# Editing an antibody Fv against thioredoxin

The target was thioredoxin: MIKVMSPSALEEQTKERALVVFSAPAWCAPCRALKPHVEALSNEVDYPVVDVDIDEAEAIRVMYDVMSVPRIYEFVNGEPVRELKGRTILALRTELAAE

The starting Fv, numbered sequentially along each chain, was: VH: DVQLQESGPSLVKPSQTLSLTCSVTGDSIRNFQWSWIRKFPGNRLEYMGYVNVDGSTYYNPSLKSRISITRDTSKNQYYLDLNSVTTEDTATYYCANRRLYYWGQGTLVTVSA VL: DIVLTQSPATLSVTPGNSVSLSCRASQSLSDAFHWYQQKSHESPRLLIKYISQSMSGIPSRFSGSGSGTDFTLSINSVETEDFGMYFCQQFMSYNATFGGGTKLEIK

Predicted starting complex, target first:
């Protein structure tokens, strides 16, 4: 996965198709449980899977109004177009295939 | 190659609703979040708000509940409704994507009795 | 709201000379800070994104710099096509705000 902390770095990774994972690993147990699944997914897909820690990336958290974690978004052309609800690699594969 | 075009009345009476349409070509409106911006006489720009892909909205607090932004994906259009207008709403109105990378040409709307 | 103060309001320049346009923010910003150009009878055009990243097709004579609260747009060797309005803009989540603009005009 690719870690980003600034709005410009996020746009660079989301110019085309990308997945963006919002997390807070310091205090969010579901985020820590999700991490191996999204890391494995990042090795299967041909587009970036981006890691945003909302405690380190305040400007990004505010920009996208991230009120709860984890959140997974599909981005196209620098904009979020779909939220993914799967929390395992199998669920995520199924969601991505259904598009 | 995204292109935007505003359309609607150029004159609106006070207390009426200002309604504008943005027609989008070159891409599906599903691929962006969409906004309205206005430029007042004297060159002040105001970001009015945007609509998300799921239909949820953000509106500038200065416009409160007077503003409504909606879309129709089947027509590849999105819309501005601004209620209860006054002469202070006289401006050039622009449609744009949320991030303001693509802009329409603008349409002047005059609010006058 | 974040207030962006642009100075000067009007900048008169002889073509070929270089200029700097200033934008000051009321509080420290992230890198989501941008410059727009608007010529007469045209819509605004994004010129520089994220402080210093030139958009495709923008001449190399344009450059942006700054951080925190102080930002600068520089135009080296101004050309006649550069005259018009320049606006700075911050994009903090939902409530994007613009500076009051600098008019670049022929001296």
């Amino acid at each position: 996965m690719i870690k980003v902390m600034s709005p410009s770095a996020l746009e660079e990774q989301t110019k085309e198709r990308a997945l963006v994972v919002f997390s807070a690993p310091a205090w969010c147990a579901p985020c820590r449980a999700l991490k191996p699944h999204v890391e494995a997914l990042s090795n299967e897909v041909d587009y970036p899977v981006v890691d945003v820690d909302i405690d380190e990336a305040e400007a990004i958290r505010v920009m996208y109004d991230v009120m709860s974690v984890p959140r997974i978004y599909e981005f196209v052309n620098g904009e979020p177009v779909r939220e993914l609800k799967g929390r395992t690699i199998l669920a995520l594969r199924t969601e991505l295939a259904a598009e | 190659d995204v292109q935007l075009q505003e359309s609607g009345p150029s004159l609106v009476k006070p207390s009426q609703t200002l309604s504008l349409t943005c027609s989008v070509t070159g891409d599906s409106i599903r691929n962006f979040q969409w906004s309205w911006i206005r430029k007042f006489p004297g060159n002040r720009l105001e970001y009015m708000g945007y609509v998300n892909v799921d239909g949820s909205t953000y509106y500038n607090p200065s416009l409160k509940s007077r503003i409504s932004i909606t879309r129709d994906t089947s027509k590849n259009q999105y819309y501005l409704d601004l209620n209860s207008v006054t002469t202070e709403d006289t401006a050039t109105y622009y449609c744009a994507n949320r991030r303001l990378y693509y802009w329409g040409q603008g349409t002047l709307v005059t609010v006058s009795a | 709201d974040i207030v962006l103060t642009q100075s000067p309001a009007t900048l008169s320049v002889t073509p070929g000379n270089s200029v700097s346009l200033s934008c000051r923010a009321s509080q420290s910003l992230s890198d989501a800070f941008h410059w727009y150009q608007q010529k007469s009878h045209e819509s605004p055009r994004l010129l520089i994104k994220y402080i210093s990243q030139s958009m495709s097709g923008i001449p190399s004579r344009f450059s942006g710099s700054g951080s925190g609260t102080d930002f600068t747009l520089s135009i080296n060797s101004v050309e006649t096509e550069d005259f018009g309005m320049y606006f700075c803009q911050q994009f903090m989540s939902y409530n994007a705000t613009f500076g009051g603009g600098t008019k670049l005009e022929i001296k």

All structures and binding outcomes here were computed, and none was checked by experiment.

## Heavy-chain Y58K and light-chain F91P

The first mutant combined heavy-chain Y58K with light-chain F91P and ranked better than the starting design. Heavy-chain Tyr58, in CDR-H2, had made no consistent contact with thioredoxin, whereas the lysine packed against the target's Asp65 and formed a salt bridge with it. In CDR-L3, Pro91 rested on the target's Met63 just as Phe91 had. Elsewhere, heavy-chain Phe32 lost touch with the target's Asn77.

A flexible, positive side chain suits an exposed loop aspartate, so the new charge pair was the likelier explanation, although this mutant could not separate the edits. Both were carried forward into the template, meaning the best design so far, on which each new mutant was built.

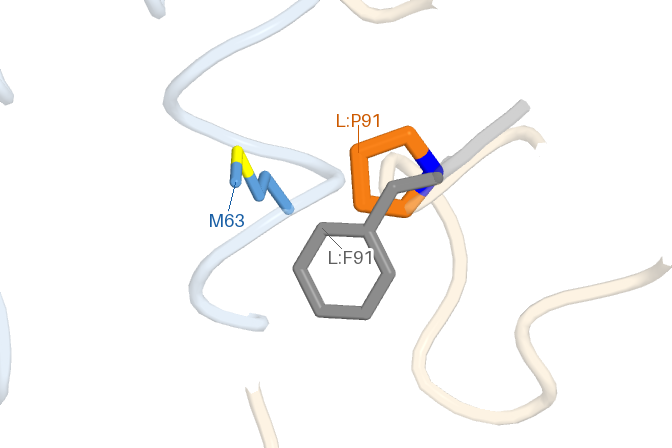
Light-chain F91P beside the target's Met63, with the old side chain in gray, the new one in orange and target residues in blue. Only one of the repeated predictions is pictured each time, with dashes for its possible hydrogen bonds; the text goes by what most predictions agree on, which may be fewer bonds.

## Light-chain Y50R and P91V

With light-chain Y50R and P91V, predicted binding was sharply reduced. Tyr50, in CDR-L2, had lain across the target's Pro7, Ser8 and Glu11 and hydrogen-bonded to Glu11, while Pro91 had touched Met63. The mutant could not be placed reliably on the target, so its contacts were unknown.

Arginine might seem a natural partner for glutamate, but it is a poor substitute for a ring lying flat against a helix. Valine could also have reshaped CDR-L3, so neither edit could be singled out. Both were dropped.

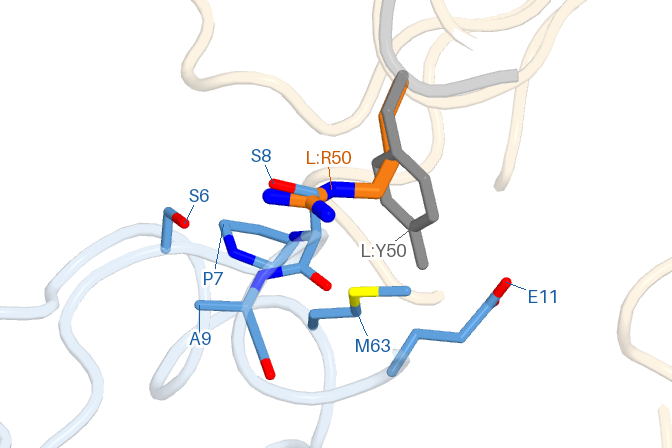
Light-chain Y50R, laid onto the template's pose, near the target's Pro7, Ser8, Glu11 and Met63.

## Light-chain D31Y

Light-chain D31Y, made alone, ranked far worse. Asp31, in CDR-L1, had hydrogen-bonded to the side chains of the target's Ser6 and Ser8 and to the backbone of Ser8. With tyrosine there, no dependable binding pose emerged.

These serines sit where a helix begins, and a short carboxylate is well suited to accepting hydrogen bonds from the hydroxyls and exposed backbone amides at such a spot. A bulky ring probably could not reproduce that arrangement. The template kept Asp31.

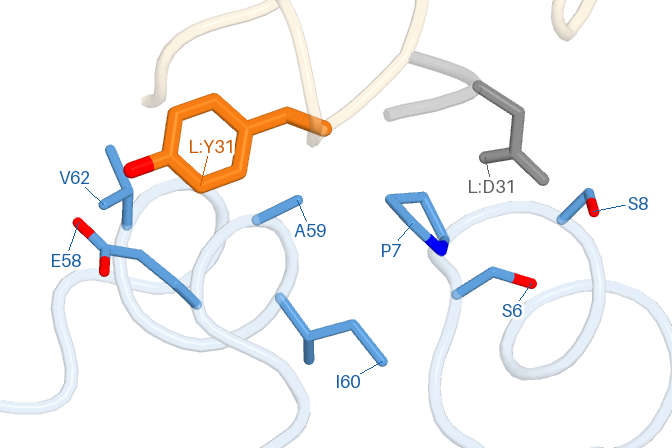
Light-chain D31Y, laid onto the template's pose, with the target's Ser6, Pro7, Ser8 and Ala59 among the residues drawn.

## Heavy-chain F32W and Y101R, light-chain Y50I

Combining heavy-chain F32W and Y101R with light-chain Y50I gave a much poorer predicted binder. In the template, heavy-chain Phe32 had leaned on the target's Glu79, and both tyrosines had packed against and hydrogen-bonded to its Glu11. The mutant's placement was too uncertain to read contacts from.

Removing two of Glu11's partners at once was a plausible cause, especially as isoleucine has no side-chain donor, but the larger tryptophan might also have contributed. None of the edits was kept.

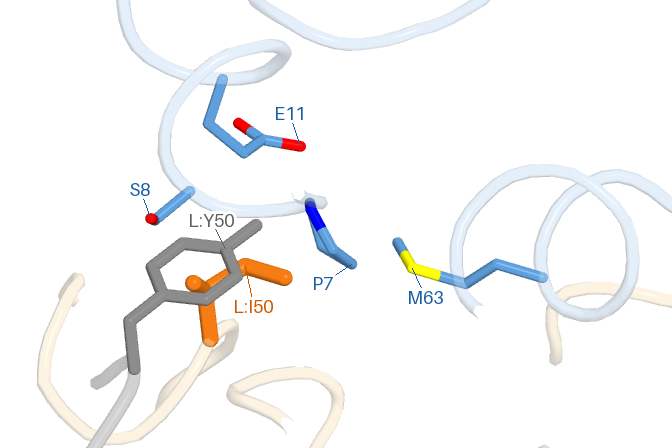
Light-chain Y50I with the target's Pro7, Ser8, Glu11 and Met63.

## Heavy-chain R99H, light-chain Q53Y and M92Y

Predicted binding was essentially unchanged by heavy-chain R99H with light-chain Q53Y and M92Y. Arg99, in CDR-H3, had formed a salt bridge with the target's Glu11, hydrogen-bonded to the Gly78 backbone and packed against Gly78 and Glu79. Histidine kept the backbone bond and the Glu79 contact but lost the salt bridge.

On the light chain, Tyr53 only grazed the target's Ser8, as glutamine had. Tyr92 retained methionine's contacts with the target's Ala59 and Val62 and added a backbone-to-backbone hydrogen bond with Met63, while light-chain Ala32 slipped off Pro7. Gains and losses may have cancelled, and the template stayed as it was.

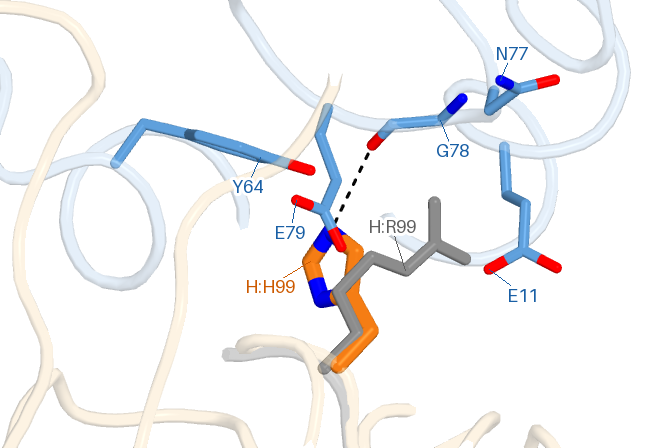
Heavy-chain R99H with the target's Glu11, Gly78 and Glu79 among the residues drawn.

## Heavy-chain R99Y

On its own, heavy-chain R99Y ranked worse. The tyrosine packed against the target's Met63, Tyr64 and Glu79, but gave up both the Glu11 salt bridge and the hydrogen bond to the Gly78 backbone.

In these acidic surroundings, ring packing apparently did not repay the lost polar contacts. The histidine mutant had at least preserved the backbone bond, though its other edits blurred the comparison. Arg99 was retained.

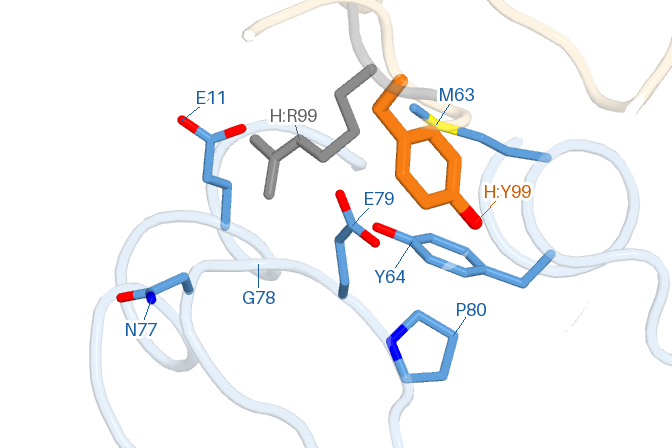
Heavy-chain R99Y with the target's Glu11, Met63, Tyr64, Gly78 and Glu79 among the residues drawn.

## Heavy-chain F32Y and Y101H, light-chain S30M

Heavy-chain F32Y and Y101H together with light-chain S30M reduced predicted binding. Heavy-chain Tyr32 touched the target's Glu79 much as phenylalanine had, and light-chain Met30 exchanged serine's contact with Pro7 for packing against Ser6 and Ala59.

The clearest loss was in CDR-H3, where Tyr101 had packed against and hydrogen-bonded to the target's Glu11 and His101 made no lasting contact. The shorter ring may have been unable to reach, although that edit was not tested alone. All three were discarded.

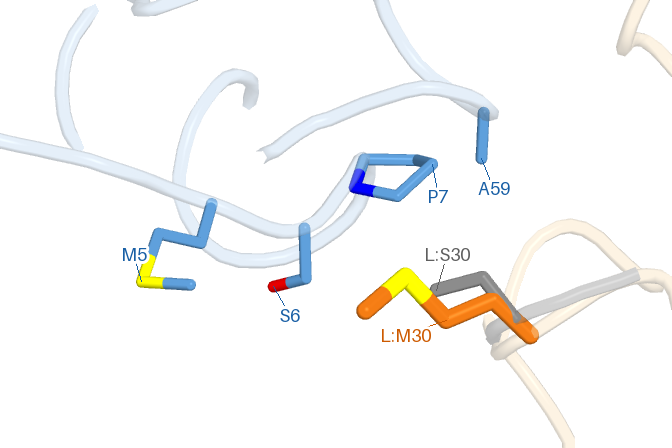
Light-chain S30M with the target's Met5, Ser6, Pro7 and Ala59.

## Heavy-chain V53Y

The single edit heavy-chain V53Y produced a better predicted binder. Valine at this CDR-H2 position had touched only the target's Val81, while tyrosine extended along Pro80, Val81 and Arg82.

This stretch is a strand, where a broad ring can cover proline, valine and the hydrocarbon part of an arginine. The wider packing probably accounted for the gain, and Tyr53 joined the template.

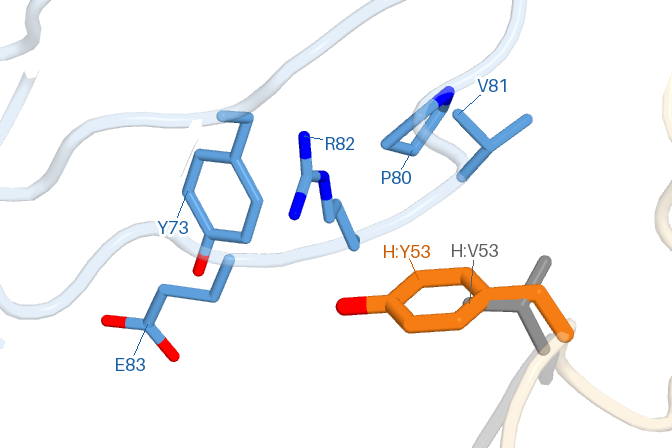
Heavy-chain V53Y with the target's Tyr73, Pro80, Val81, Arg82 and Glu83.

## Heavy-chain Q33H, light-chain S30T and D31E

The mutant carrying heavy-chain Q33H and light-chain S30T and D31E ranked worse. Heavy-chain His33 kept glutamine's packing and hydrogen bond at the target's Pro80, but only packed against Glu79, where Gln33 had made a backbone hydrogen bond. Light-chain Thr30 settled against Ala59, which serine had merely brushed. Light-chain Glu31 still bonded to Ser8 and now touched Pro7, but lost Ser6.

New contacts appeared too: heavy-chain Tyr53 bonded to the target's Glu83 backbone, heavy-chain Arg98 paired with Glu79, and light-chain Ala32 met Met63. These were not enough. Glutamate's extra carbon may have spoiled the fit between the serines, but the cause remained uncertain, and the edits were dropped.

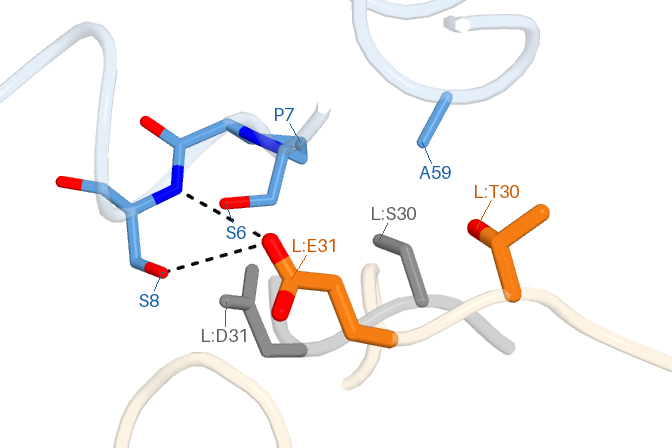
Light-chain D31E and S30T with the target's Ser6, Pro7, Ser8 and Ala59.

## Heavy-chain F32K

Heavy-chain F32K left predicted binding about level. Phe32, in CDR-H1, had packed against the target's Asn77 and Glu79, whereas lysine only skimmed Glu79 and formed no salt bridge. Heavy-chain Arg98 also lost its hydrogen bond to the target's Met63 backbone.

The ring therefore seemed dispensable, and a positive charge near a glutamate brought no evident benefit. Phe32 stayed in the template.

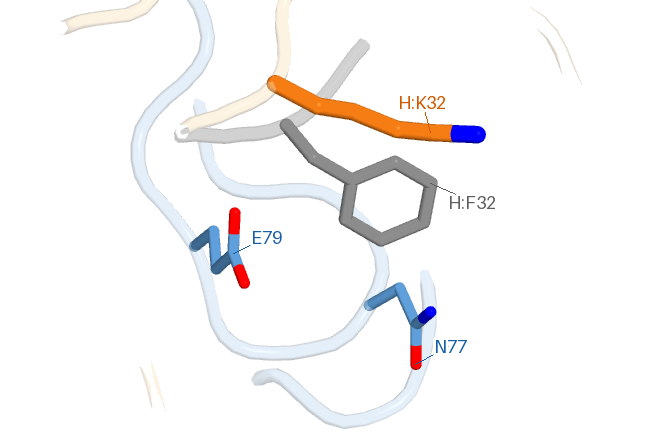
Heavy-chain F32K with the target's Asn77 and Glu79.

## Heavy-chain Q33W, light-chain D31T and Y50H

Predicted binding fell steeply with heavy-chain Q33W plus light-chain D31T and Y50H. The original residues had all made hydrogen bonds to the target: Gln33 at Glu79 and Pro80, Asp31 at Ser6 and Ser8, and Tyr50 at Glu11. No trustworthy pose was found for the mutant.

Threonine lacks aspartate's carboxylate, histidine is shorter than tyrosine, and tryptophan needs far more room than glutamine. Any of these could have mattered, and none was adopted.

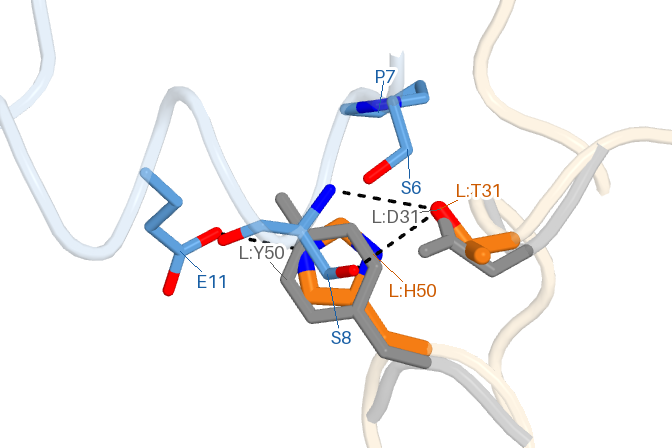
Light-chain Y50H and D31T with the target's Ser6, Pro7, Ser8 and Glu11.

## Light-chain S54R

After light-chain S54R, the design ranked about the same. Neither serine nor arginine at this CDR-L2 position made a persistent contact with the target. The added charge was presumably too distant to matter, and it was not carried forward.

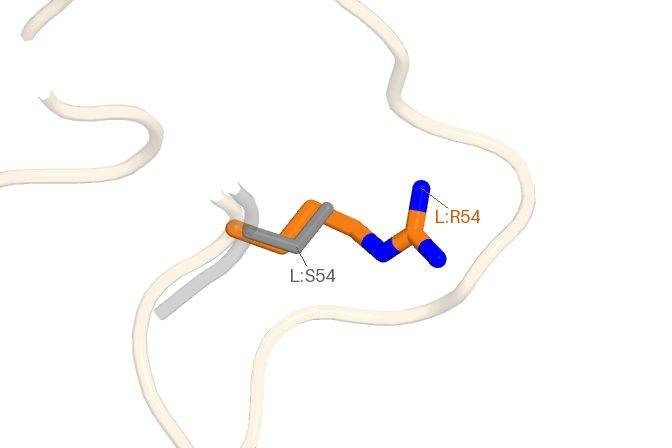
Light-chain S54R, with no target residue close enough to be drawn.

## Heavy-chain K58Y

Heavy-chain K58Y, which restored the starting residue, ranked far worse. Tyrosine packed against the target's Asp65 and hydrogen-bonded to it, but the salt bridge was gone. The neighbouring contacts shifted as well. Heavy-chain Asn31 and Phe32 moved onto the target's Val81, heavy-chain Tyr53 left Val81 and bonded to Tyr73, and heavy-chain Gln33 lost its backbone bond to Glu79.

Because light-chain Pro91 remained, this mutant isolated the value of lysine in the current template. A neutral hydrogen bond apparently could not replace the charge pair, which may also have steadied the heavy chain's position. Lys58 was kept.

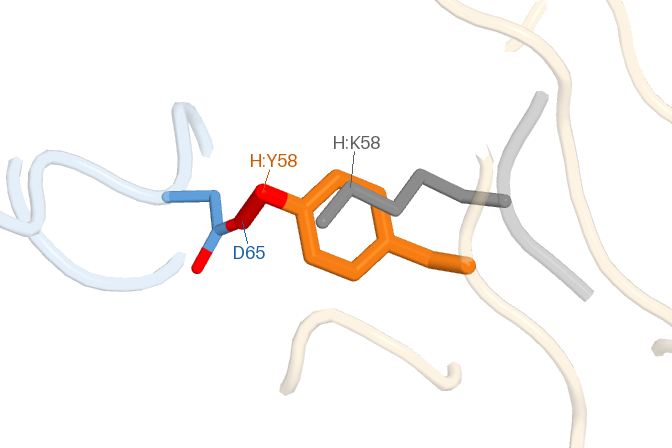
Heavy-chain K58Y with the target's Asp65.

## Heavy-chain R99E and light-chain D31L

Pairing heavy-chain R99E with light-chain D31L made a far poorer predicted binder. In this template, Arg99 had formed salt bridges with the target's Glu11 and Glu79 and bonded to the Asn77 backbone, while Asp31 had held Ser6 and Ser8. The mutant had no well-defined pose.

Glutamate would put a negative charge between two acids, and leucine's side chain cannot hydrogen-bond to serines. Either could explain the result, and both were rejected.

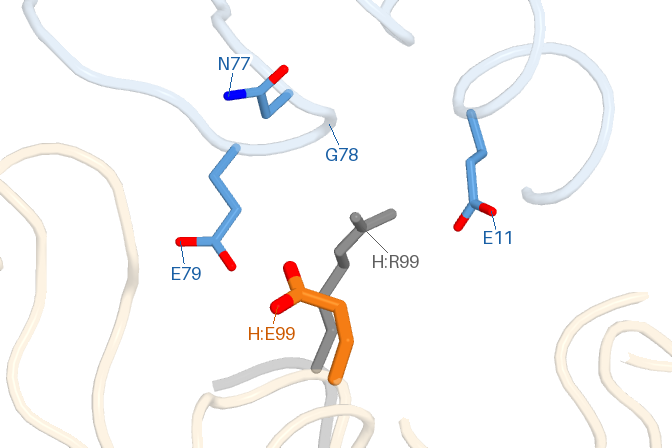
Heavy-chain R99E, laid onto the template's pose, with the target's Glu11, Asn77, Gly78 and Glu79.

## Heavy-chain F32K, light-chain M92I and Y94V

Predicted binding improved when heavy-chain F32K was combined with light-chain M92I and Y94V. In CDR-L3, Met92 had been touching only the target's Val62, while isoleucine packed against Ala59, Val62 and Met63. Neither Tyr94 nor Val94 held a regular contact. Heavy-chain Lys32 again traded the ring's packing for a glancing contact with Glu79, and heavy-chain Asn31 came to rest on the target's Val81.

Since F32K alone had been neutral, the light-chain edits were the likelier source. A branched hydrocarbon suits that nonpolar helix face, pointing to Ile92, though an indirect effect of Val94 could not be excluded. All three entered the template.

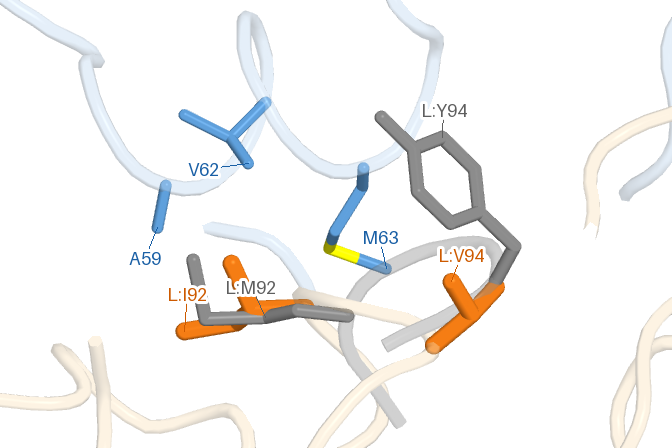
Light-chain M92I and Y94V with the target's Ala59, Val62 and Met63.

## Heavy-chain Q33L

Heavy-chain Q33L made no real difference to predicted binding. Glutamine had made a backbone hydrogen bond with the target's Glu79 and packed against Pro80, whereas leucine simply packed against Glu79. Heavy-chain Arg98 gained a salt bridge to Glu79, which may have offset the losses. The template kept Gln33.

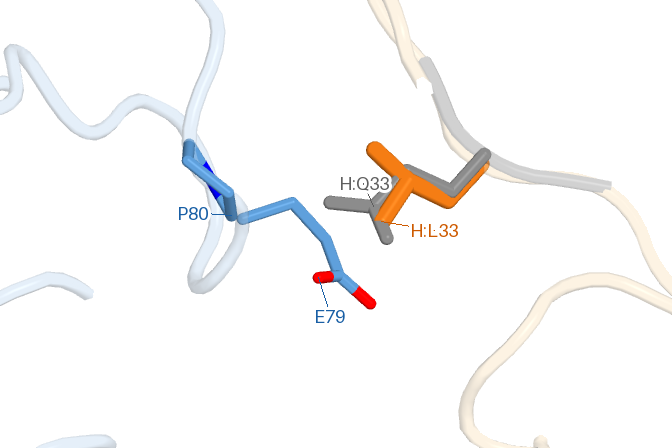
Heavy-chain Q33L with the target's Glu79 and Pro80.

## The resulting design

The best design overall carried heavy-chain F32K, V53Y and Y58K and light-chain F91P, M92I and Y94V. It ranked far better than the start, and its interface was predicted with confidence.

Its sequence was: VH: DVQLQESGPSLVKPSQTLSLTCSVTGDSIRNKQWSWIRKFPGNRLEYMGYVNYDGSTKYNPSLKSRISITRDTSKNQYYLDLNSVTTEDTATYYCANRRLYYWGQGTLVTVSA VL: DIVLTQSPATLSVTPGNSVSLSCRASQSLSDAFHWYQQKSHESPRLLIKYISQSMSGIPSRFSGSGSGTDFTLSINSVETEDFGMYFCQQPISVNATFGGGTKLEIK

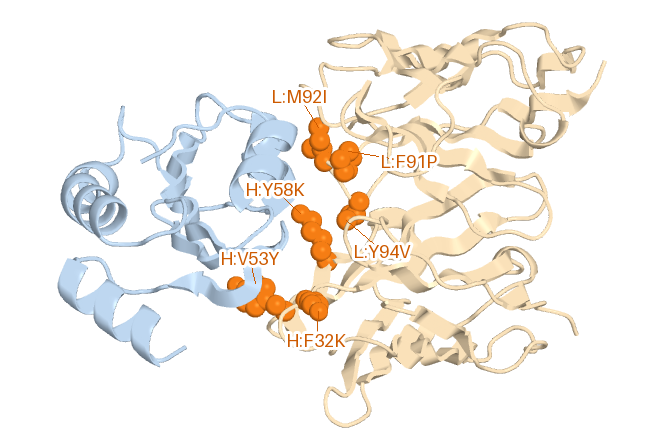
The whole final complex, with the target in pale blue, the binder in pale orange and side chains that differ from the start as orange spheres.

## What thioredoxin wants from a binder

The predictions favored positive charges placed directly against the target's acids: heavy-chain Lys58 at Asp65, and heavy-chain Arg99 at Glu11. That glutamate was also held by light-chain Lys49 and by two tyrosines, heavy-chain Tyr101 and light-chain Tyr50. At the target's Ser6 and Ser8, they favored the short carboxylate of light-chain Asp31.

For packing, they favored a broad ring at heavy-chain 53, over the target's Pro80 to Arg82, and probably a branched hydrophobic residue at light-chain 92, against Ala59, Val62 and Met63. Heavy-chain 32 and 33 and light-chain 54 tolerated some change.

The edits to avoid, by these predictions, were tyrosine at heavy-chain 58 or 99 or at light-chain 31, each of which ranked lower by itself. Every mutant that replaced light-chain Asp31, light-chain Tyr50 or heavy-chain Tyr101 also ranked lower, although those two tyrosines were only ever changed alongside other edits.